The starting design is a 63-residue helical minibinder for which no reliable placement is predicted on its target, acetate--CoA ligase. All structures and binding effects described here come from computation rather than measurement.

The target sequence is: MLVTQGYYDTMDAGYMDEEGYIYVMSRVDDVINVAGHRISAGAIEESVLSHGTVADCAVVGKEDPLKGHVPLALCVLKKDISTTEEQVLEEIVKHVRQSIGPVAAFRKAVFVKQLPKTRSGKIPRSALSALVNGKPYKVSPTIEDPSIFGHIEEMLKQAL

The starting binder sequence is: GLSEYEYYDVLFDMLDIAREYNLTYEEAMALAERVFRELPGGSPEEIKRAFERLARAYVRRRQ

A model of the two together, with the target as the first chain:
């Protein structure tokens, strides 16, 4: 069992649960400021990943004129699921609200075929954040397949 | 009153309404504070309806 803190309440930005697992969530780009509340993108990712149909997930902050930012999940679904994307969205939104709270303002996911990763397996969240917000970004030469950014951009235009 | 869960749901819904009326953050929070003061025992739906009425009236006077 994993328990995550849904928003950021210390400068150190980490904690240990009762089972001894350590959660370190506090790179600067891990924090989404939702109307003055500091919310961990990683905590939302862990909650979304607990859903049996989700294969991979990256959460970034999408700019909002009044809330500052709101979280947006880019989700990859497992193959051969019987549930619809709409039902998966409803279920992950409910789970995040229960595990972290409505303060997270998590209401939206975009379902993508894959997430870009470096050769070491890291998701380039700063580049994804810029892409989601329509800002210039560079694709690091360490990214295995840079064409994934174009596919995500197309999905964002249809969903947003 | 509102539970803690209800409070954030209502607040974020009011900010979504405020965006539709092109309110600034300060305008939205001032109207929200007024609604909470005028409806201290209001349900989430009563508060949101009152907020939208105030937002609409506010924008009309601003024009």
């Amino acid at each position: 069992m994993l328990v995550t803190q849904g928003y950021y309440d210390t400068m150190d930005a980490g904690y240990m649960d009762e089972e001894g697992y350590i959660y370190v969530m506090s790179r600067v780009d891990d924090v989404i400021n939702v109307a003055g509340h500091r919310i961990s993108a990683g905590a939302i990712e862990e909650s979304v990943l607990s859903h049996g149909t989700v294969a991979d997930c990256a959460v970034v902050g999408k700019e909002d004129p009044l809330k500052g930012h709101v979280p947006l999940a880019l989700c990859v679904l497992k193959k051969d699921i019987s549930t619809t994307e709409e039902q998966v969205l409803e279920e992950i939104v409910k789970h995040v609200r229960q595990s972290i709270g409505p303060v997270a303002a998590f209401r939206k996911a975009v379902f993508v075929k894959q997430l870009p990763k470096t050769r070491s397996g890291k998701i380039p969240r700063s580049a994804l954040s810029a892409l989601v917000n329509g800002k210039p970004y560079k694709v690091s030469p360490t990214i295995e397949d840079p064409s994934i950014f174009g596919h995500i951009e197309e999905m964002l235009k249809q969903a947003l | 009153g509102l539970s803690e869960y209800e409070y954030y749901d209502v607040l974020f819904d009011m900010l979504d309404i405020a965006r539709e009326y092109n309110l600034t953050y300060e305008e939205a929070m001032a109207l929200a504070e007024r609604v909470f003061r005028e409806l201290p025992g209001g349900s989430p739906e009563e508060i949101k309806r009152a907020f939208e009425r105030l937002a609409r009236a506010y924008v009309r006077r601003r024009q």

Each candidate is made from, and compared with, the best design so far, called the template. The first, Y8E+F12W+L15F+R19K, is predicted to diminish binding. All these substitutions lie in the binder's first helix, where an acid replaces the ring of Tyr8, positions 12 and 15 gain bulk, and position 19 stays positive. Neither design settles on the target, so contacts cannot explain the decline.

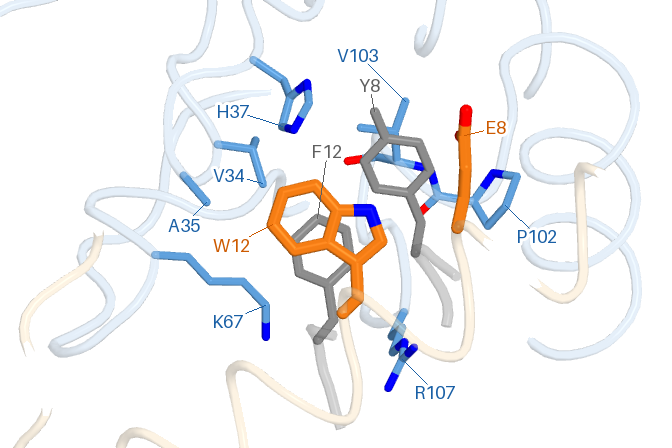
F12W and Y8E are shown near target Val34, His37 and Val103, with old side chains in gray, new ones in orange and target residues in blue. These views use one predicted model apiece and draw its polar contacts as dashes; the discussion ignores those that don't recur across predictions.

The candidate D9T+L15Q+R19P+Y25E is expected to be a weaker binder than the starting design. Its placement is likewise uncertain. Proline lacks a backbone amide hydrogen and may disturb the first helix, but its effect cannot be separated from the other changes.

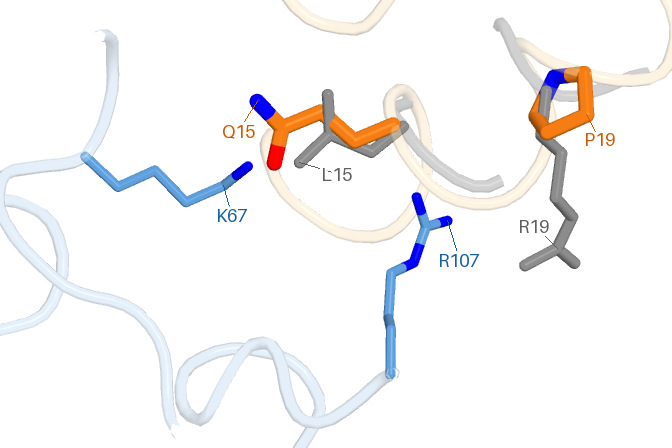
L15Q and R19P are shown with target Lys67 and Arg107, the old binder being laid onto the new pose.

L15V+Y25L is predicted to diminish binding as well. It puts smaller hydrophobic side chains in the first and second helices and yields no dependable interface to interpret. The starting design remains the template.

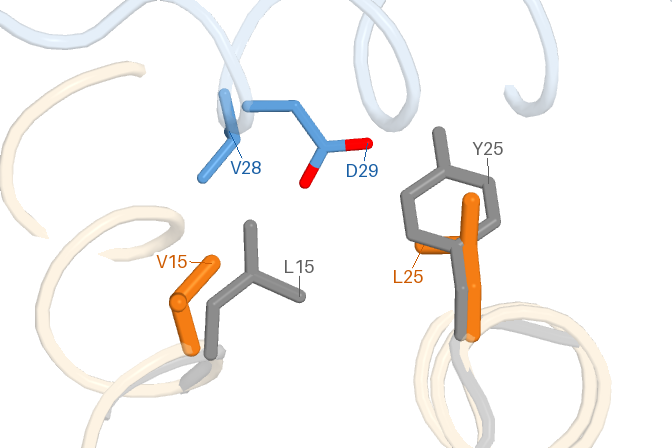
L15V and Y25L appear with target Val28 and Asp29, with the old binder superimposed on the new pose.

The single substitution F12Y is predicted to boost binding, and it is carried forward. The binder now takes a defined position, with its first helix against the target. Its Tyr12 lies against target Val34, Lys67, Val103 and Ala105, and forms a hydrogen bond to the backbone of Val103. Tyrosine differs from phenylalanine only by a hydroxyl, which suggests that this directional bond anchors a ring already suited to the largely nonpolar surroundings.

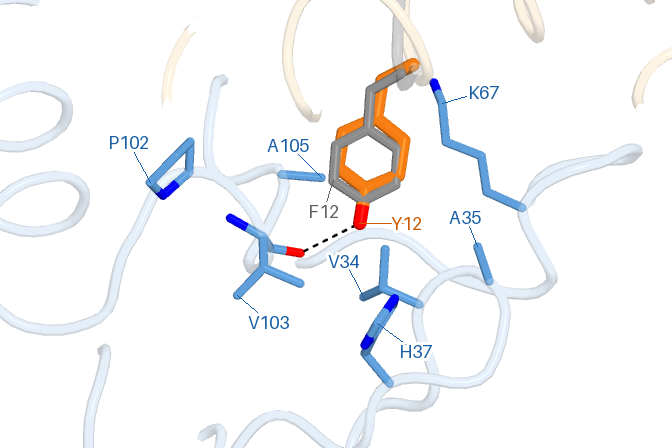
F12Y is shown among target Val34, Lys67, Val103 and Ala105.

On this template, Y8Q+D9Y+L15I+A18M is expected to give a much weaker binder. In the template, binder Tyr8 rests on target His37, Pro102 and Val103, while binder Asp9 forms salt bridges with target Arg97 and Arg107. Further along the helix, Leu15 meets target Leu66 and Lys67, and Ala18 grazes that same leucine. The candidate loses its defined placement, plausibly because aromatic packing and charge pairing are removed together.

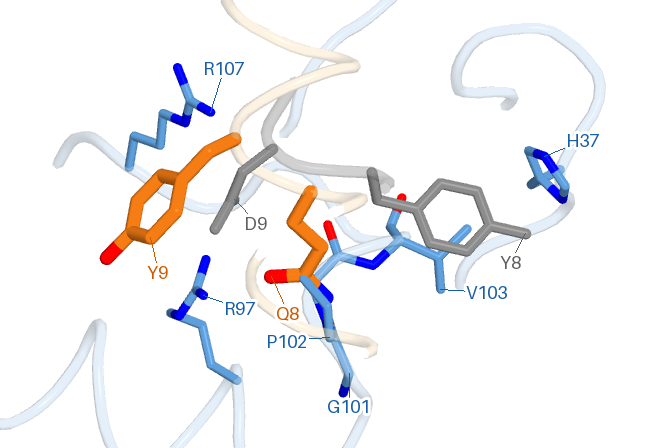
Y8Q and D9Y are laid onto the template's pose beside target His37, Arg97, Pro102 and Arg107.

N22G+A30M+E33N leaves predicted binding essentially unchanged and is not retained. Binder position 22 lies in a loop and positions 30 and 33 in the second helix. None engages the target consistently before or after substitution, which fits the neutral result.

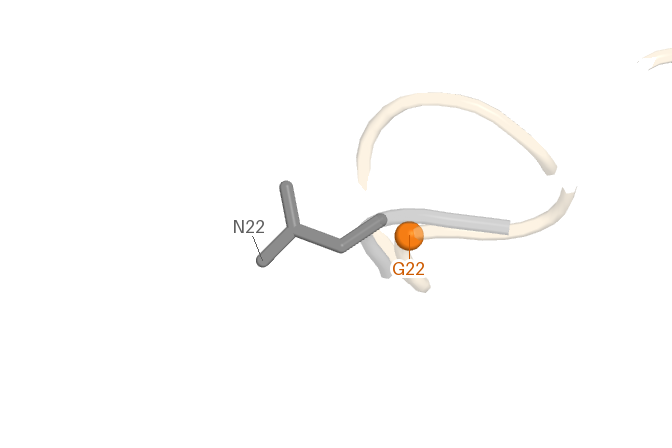
N22G is shown with no target residue close enough to be drawn.

Y5R+Y8W+L23F is predicted to diminish binding sharply. Binder Tyr5 originally lies against target Arg97 and Pro102, next to the patch covered by binder Tyr8, while the binder's loop residue Leu23 only brushes target Leu66. After substitution, no reliable placement remains. An arginine at position 5 may be repelled by target Arg97, and tryptophan may be too large for position 8, although neither is tested alone.

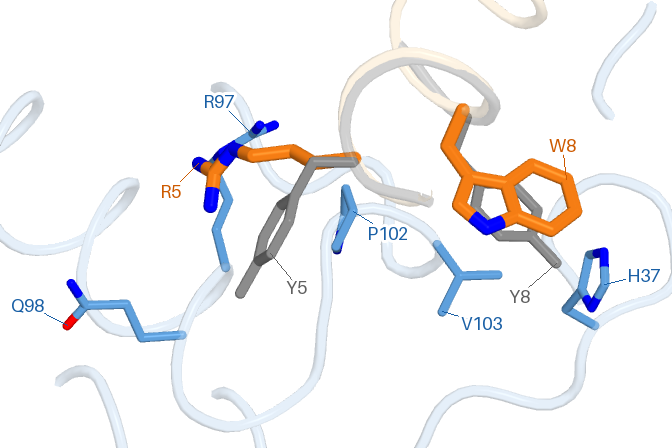
Y8W and Y5R are overlaid on the template's pose near target His37, Arg97, Pro102 and Val103.

With S3N+E4Y+L11F+R61A, the design is expected to be a stronger binder, and it becomes the template. Binder Glu4 scarcely reaches target Pro102, whereas Tyr4 sits against it, a common pairing between aromatic and proline rings. Binder Phe11 reaches target Ala35, where Leu11 had no lasting contact. Positions 3 and 61 stay out of the interface. The added packing may outweigh contacts lost elsewhere, those of binder Tyr8 with target His37 and of binder Leu15 with target Leu66, but no single substitution can be credited.

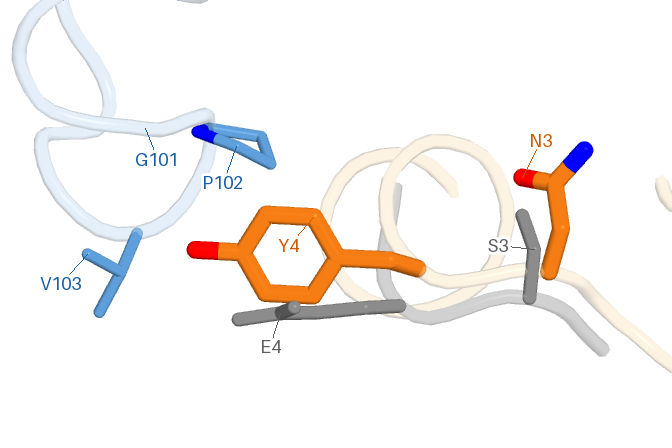
E4Y and S3N are shown with target Gly101, Pro102 and Val103.

R19A+E33N+G41D is predicted to boost binding further, and all three substitutions are kept. Binder Arg19 forms a salt bridge with target Asp64 and lies against target Pro65 and Leu66. Ala19 keeps the nonpolar contacts without the bridge, which therefore seems dispensable. Binder positions 33 and 41 have no persistent partner in either design, and Phe11 loses its contact with target Ala35, so the contacts do not readily explain the gain.

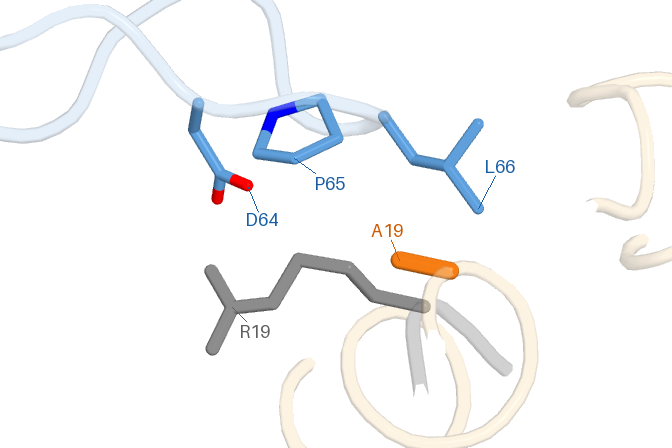
R19A is shown beside target Asp64, Pro65 and Leu66.

Y4A+Y5R+D13E+D16K is expected to produce a far weaker binder. It removes the binder tyrosines that cover target Pro102 and lengthens binder Asp13, the salt-bridge partner of target Arg107. It also reverses the charge of binder Asp16, which pairs with target Lys67 while lying near the like-charged target Asp64. Lysine could relieve that repulsion but would forfeit the pairing. The candidate cannot be placed reliably, probably through the combined loss of packing and complementary charge.

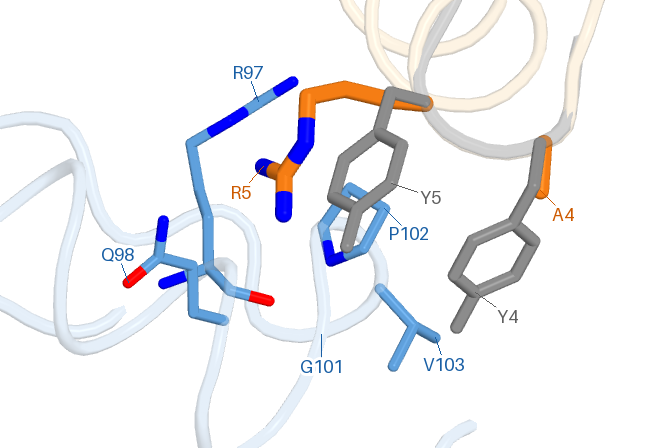
Y5R and Y4A are laid onto the template's pose near target Arg97, Pro102 and Val103.

The pair A18L+Y25R is predicted to diminish binding greatly. Binder Leu18 only skims target Leu66, as the alanine does. Binder Arg25 keeps the tyrosine's marginal contacts with target Ala35 and Leu66 and also brushes target Gly36. Such small differences do not account for the loss, although crowding within the binder or added positive charge near target Lys67 might contribute.

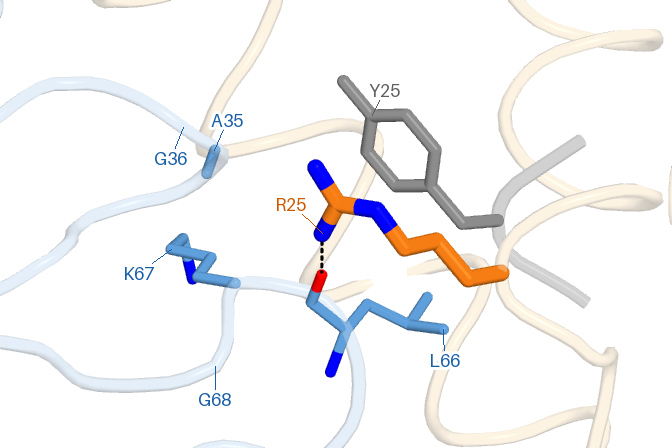
Y25R is shown with target Ala35, Gly36, Leu66 and Lys67.

N22G+F36K is expected to make a stronger binder and is adopted as the template. Neither position holds a stable contact with the target before or after, but binder Phe11 regains its packing against target Ala35. Any benefit is presumably indirect, perhaps through the way the helices settle together. N22G also appeared in the neutral candidate, but with different companions on a different template, so the gain cannot be assigned to either substitution.

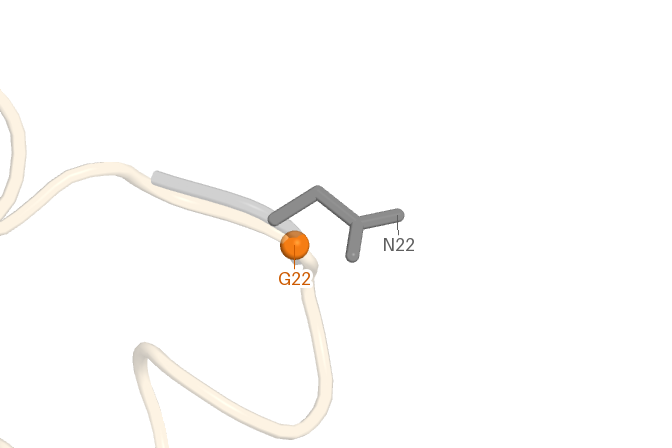
N22G is shown in close-up, with no target residue within drawing range.

Y8I+D9V is predicted to diminish binding substantially. Binder Ile8 still meets target Pro102 and Val103 but does not reach target His37, which Tyr8 contacts in the current template. Binder Val9 touches target Pro102 in place of the aspartate's salt bridge with target Arg97. Elsewhere, binder Tyr4 and Phe11 lose their packing, although Tyr12 gains a hydrogen bond to target His37. Hydrophobicity alone seems a poor replacement for a ring and a charge, and β-branched residues may also suit this helix less well.

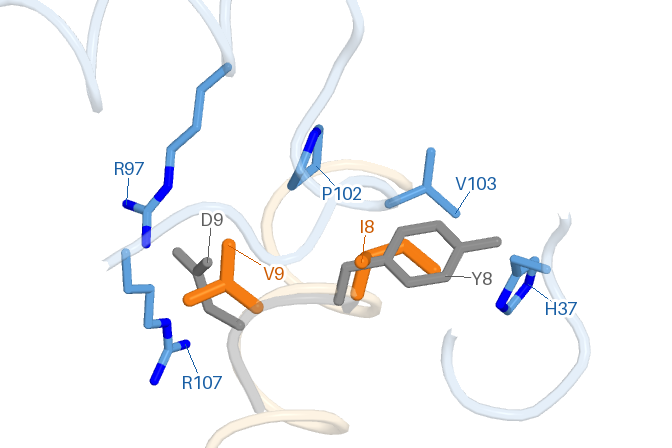
Y8I and D9V are shown with target His37, Arg97, Pro102 and Val103.

The candidate Y12D+K36F is expected to be a much weaker binder. Binder Asp12 forms salt bridges with target Lys67, Arg97 and Arg107 and still touches Ala105, but it gives up the tyrosine's packing on target Val34 and Val103 and the backbone hydrogen bond. Binder Tyr4, Tyr5 and Phe11 also lose contacts. New charge pairs apparently cannot replace the ring, although the return to Phe36, still outside the interface, may share responsibility.

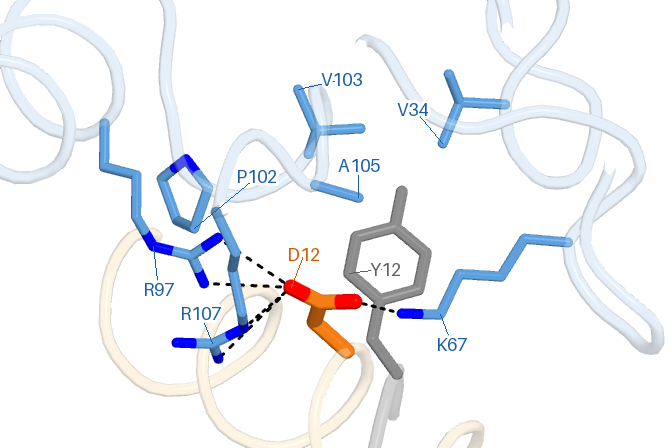
Y12D is shown among target Val34, Lys67, Arg97, Val103 and Arg107.

For Y5D+Y8S+L15V, binding is predicted to diminish steeply. In the template, binder Tyr5 and Tyr8 together cover target His37, Arg97, Pro102 and Val103, and binder Leu15 again lies against target Leu66 and Lys67. With small polar residues replacing the rings and a shorter side chain at position 15, the binder has no dependable placement, probably because too much packing surface is gone.

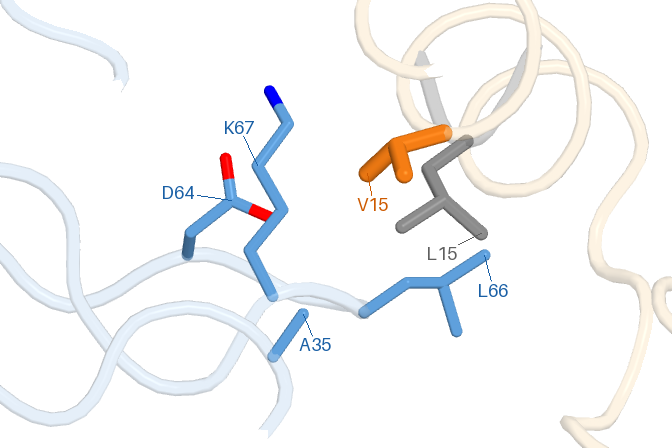
L15V is overlaid on the template's pose near target Ala35, Asp64, Leu66 and Lys67.

D9E alone is predicted to diminish binding. Binder Asp9 forms a salt bridge with target Arg97, whereas Glu9 makes only glancing contact with target Arg97 and Arg107. Since the charge is unchanged, the extra methylene probably leaves the carboxylate poorly positioned for pairing.

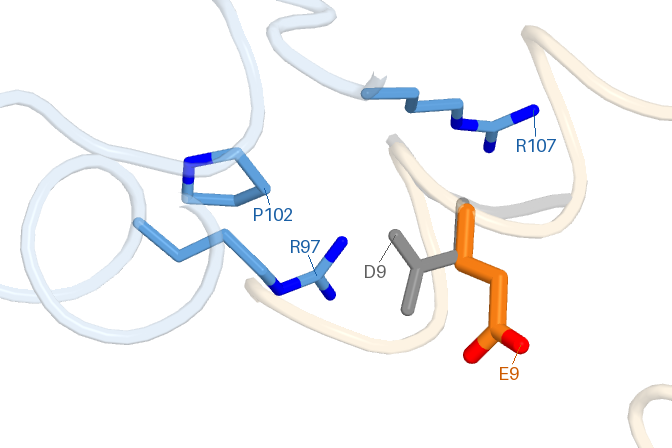
D9E is shown with target Arg97, Pro102 and Arg107.

Y12L is expected to yield a far weaker binder. Binder Leu12 still meets target Val34, Lys67 and Ala105 and adds Arg107, but it loses both the packing and the hydrogen bond at target Val103. The neighboring rings also rearrange: binder Tyr4 moves from target Pro102 to His37, binder Tyr5 exchanges target Arg97 for Val103, and binder Tyr8 leaves target Pro102. Together with F12Y, this suggests that Tyr12 holds the whole helix in register.

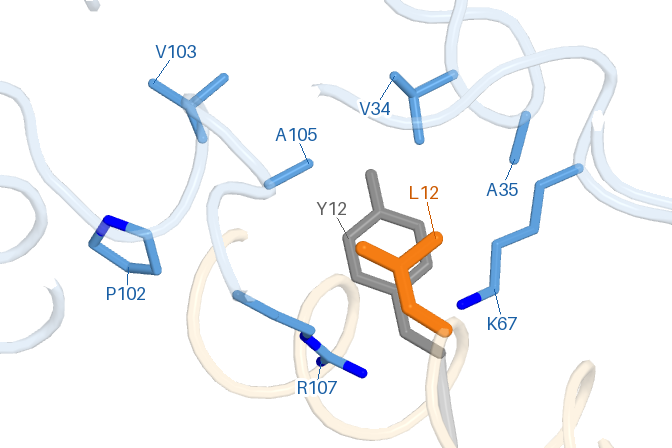
Y12L is shown among target Val34, Lys67, Val103, Ala105 and Arg107.

The best design overall is the template established by N22G+F36K, which carries S3N+E4Y+L11F+F12Y+R19A+N22G+E33N+F36K+G41D+R61A relative to the start. It has a confidently modelled interface and is expected to be a far stronger binder than the starting design.

Its sequence is: GLNYYEYYDVFYDMLDIAAEYGLTYEEAMALANRVKRELPDGSPEEIKRAFERLARAYVRARQ

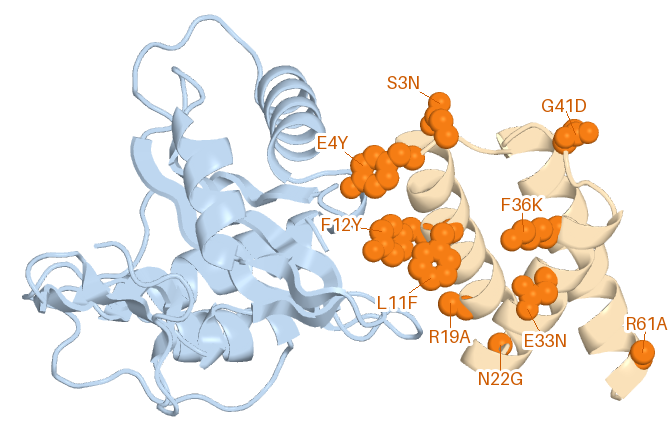
The whole complex is shown with the target in pale blue, the binder in pale orange and the side chains that differ from the start as orange spheres.

For this target, the predictions favor a binder that presents aromatic and acidic side chains along one helix. The clearest preference is for tyrosine at binder position 12, which packs among target Val34, Lys67, Val103 and Ala105 and bonds to the Val103 backbone. Phenylalanine and leucine each fare worse there. Binder tyrosines at positions 4, 5 and 8 surround target Pro102, and binder Phe11 reaches target Ala35, although the evidence for these rings comes from combined substitutions.

Beside this packing, the favored design pairs binder aspartates at positions 9, 13 and 16 with the basic target residues Arg97, Arg107 and Lys67, and position 9 prefers aspartate even to glutamate. Nonpolar side chains, leucine at 15 and alanine at 19, cover the target loop from Pro65 to Lys67 without an apparent need for a salt bridge to target Asp64. The predictions disfavor replacing the interface tyrosines or altering binder Asp9 and, less certainly, introducing positive charge at binder positions 5, 16 and 25, enlarging Ala18 or exchanging Leu15.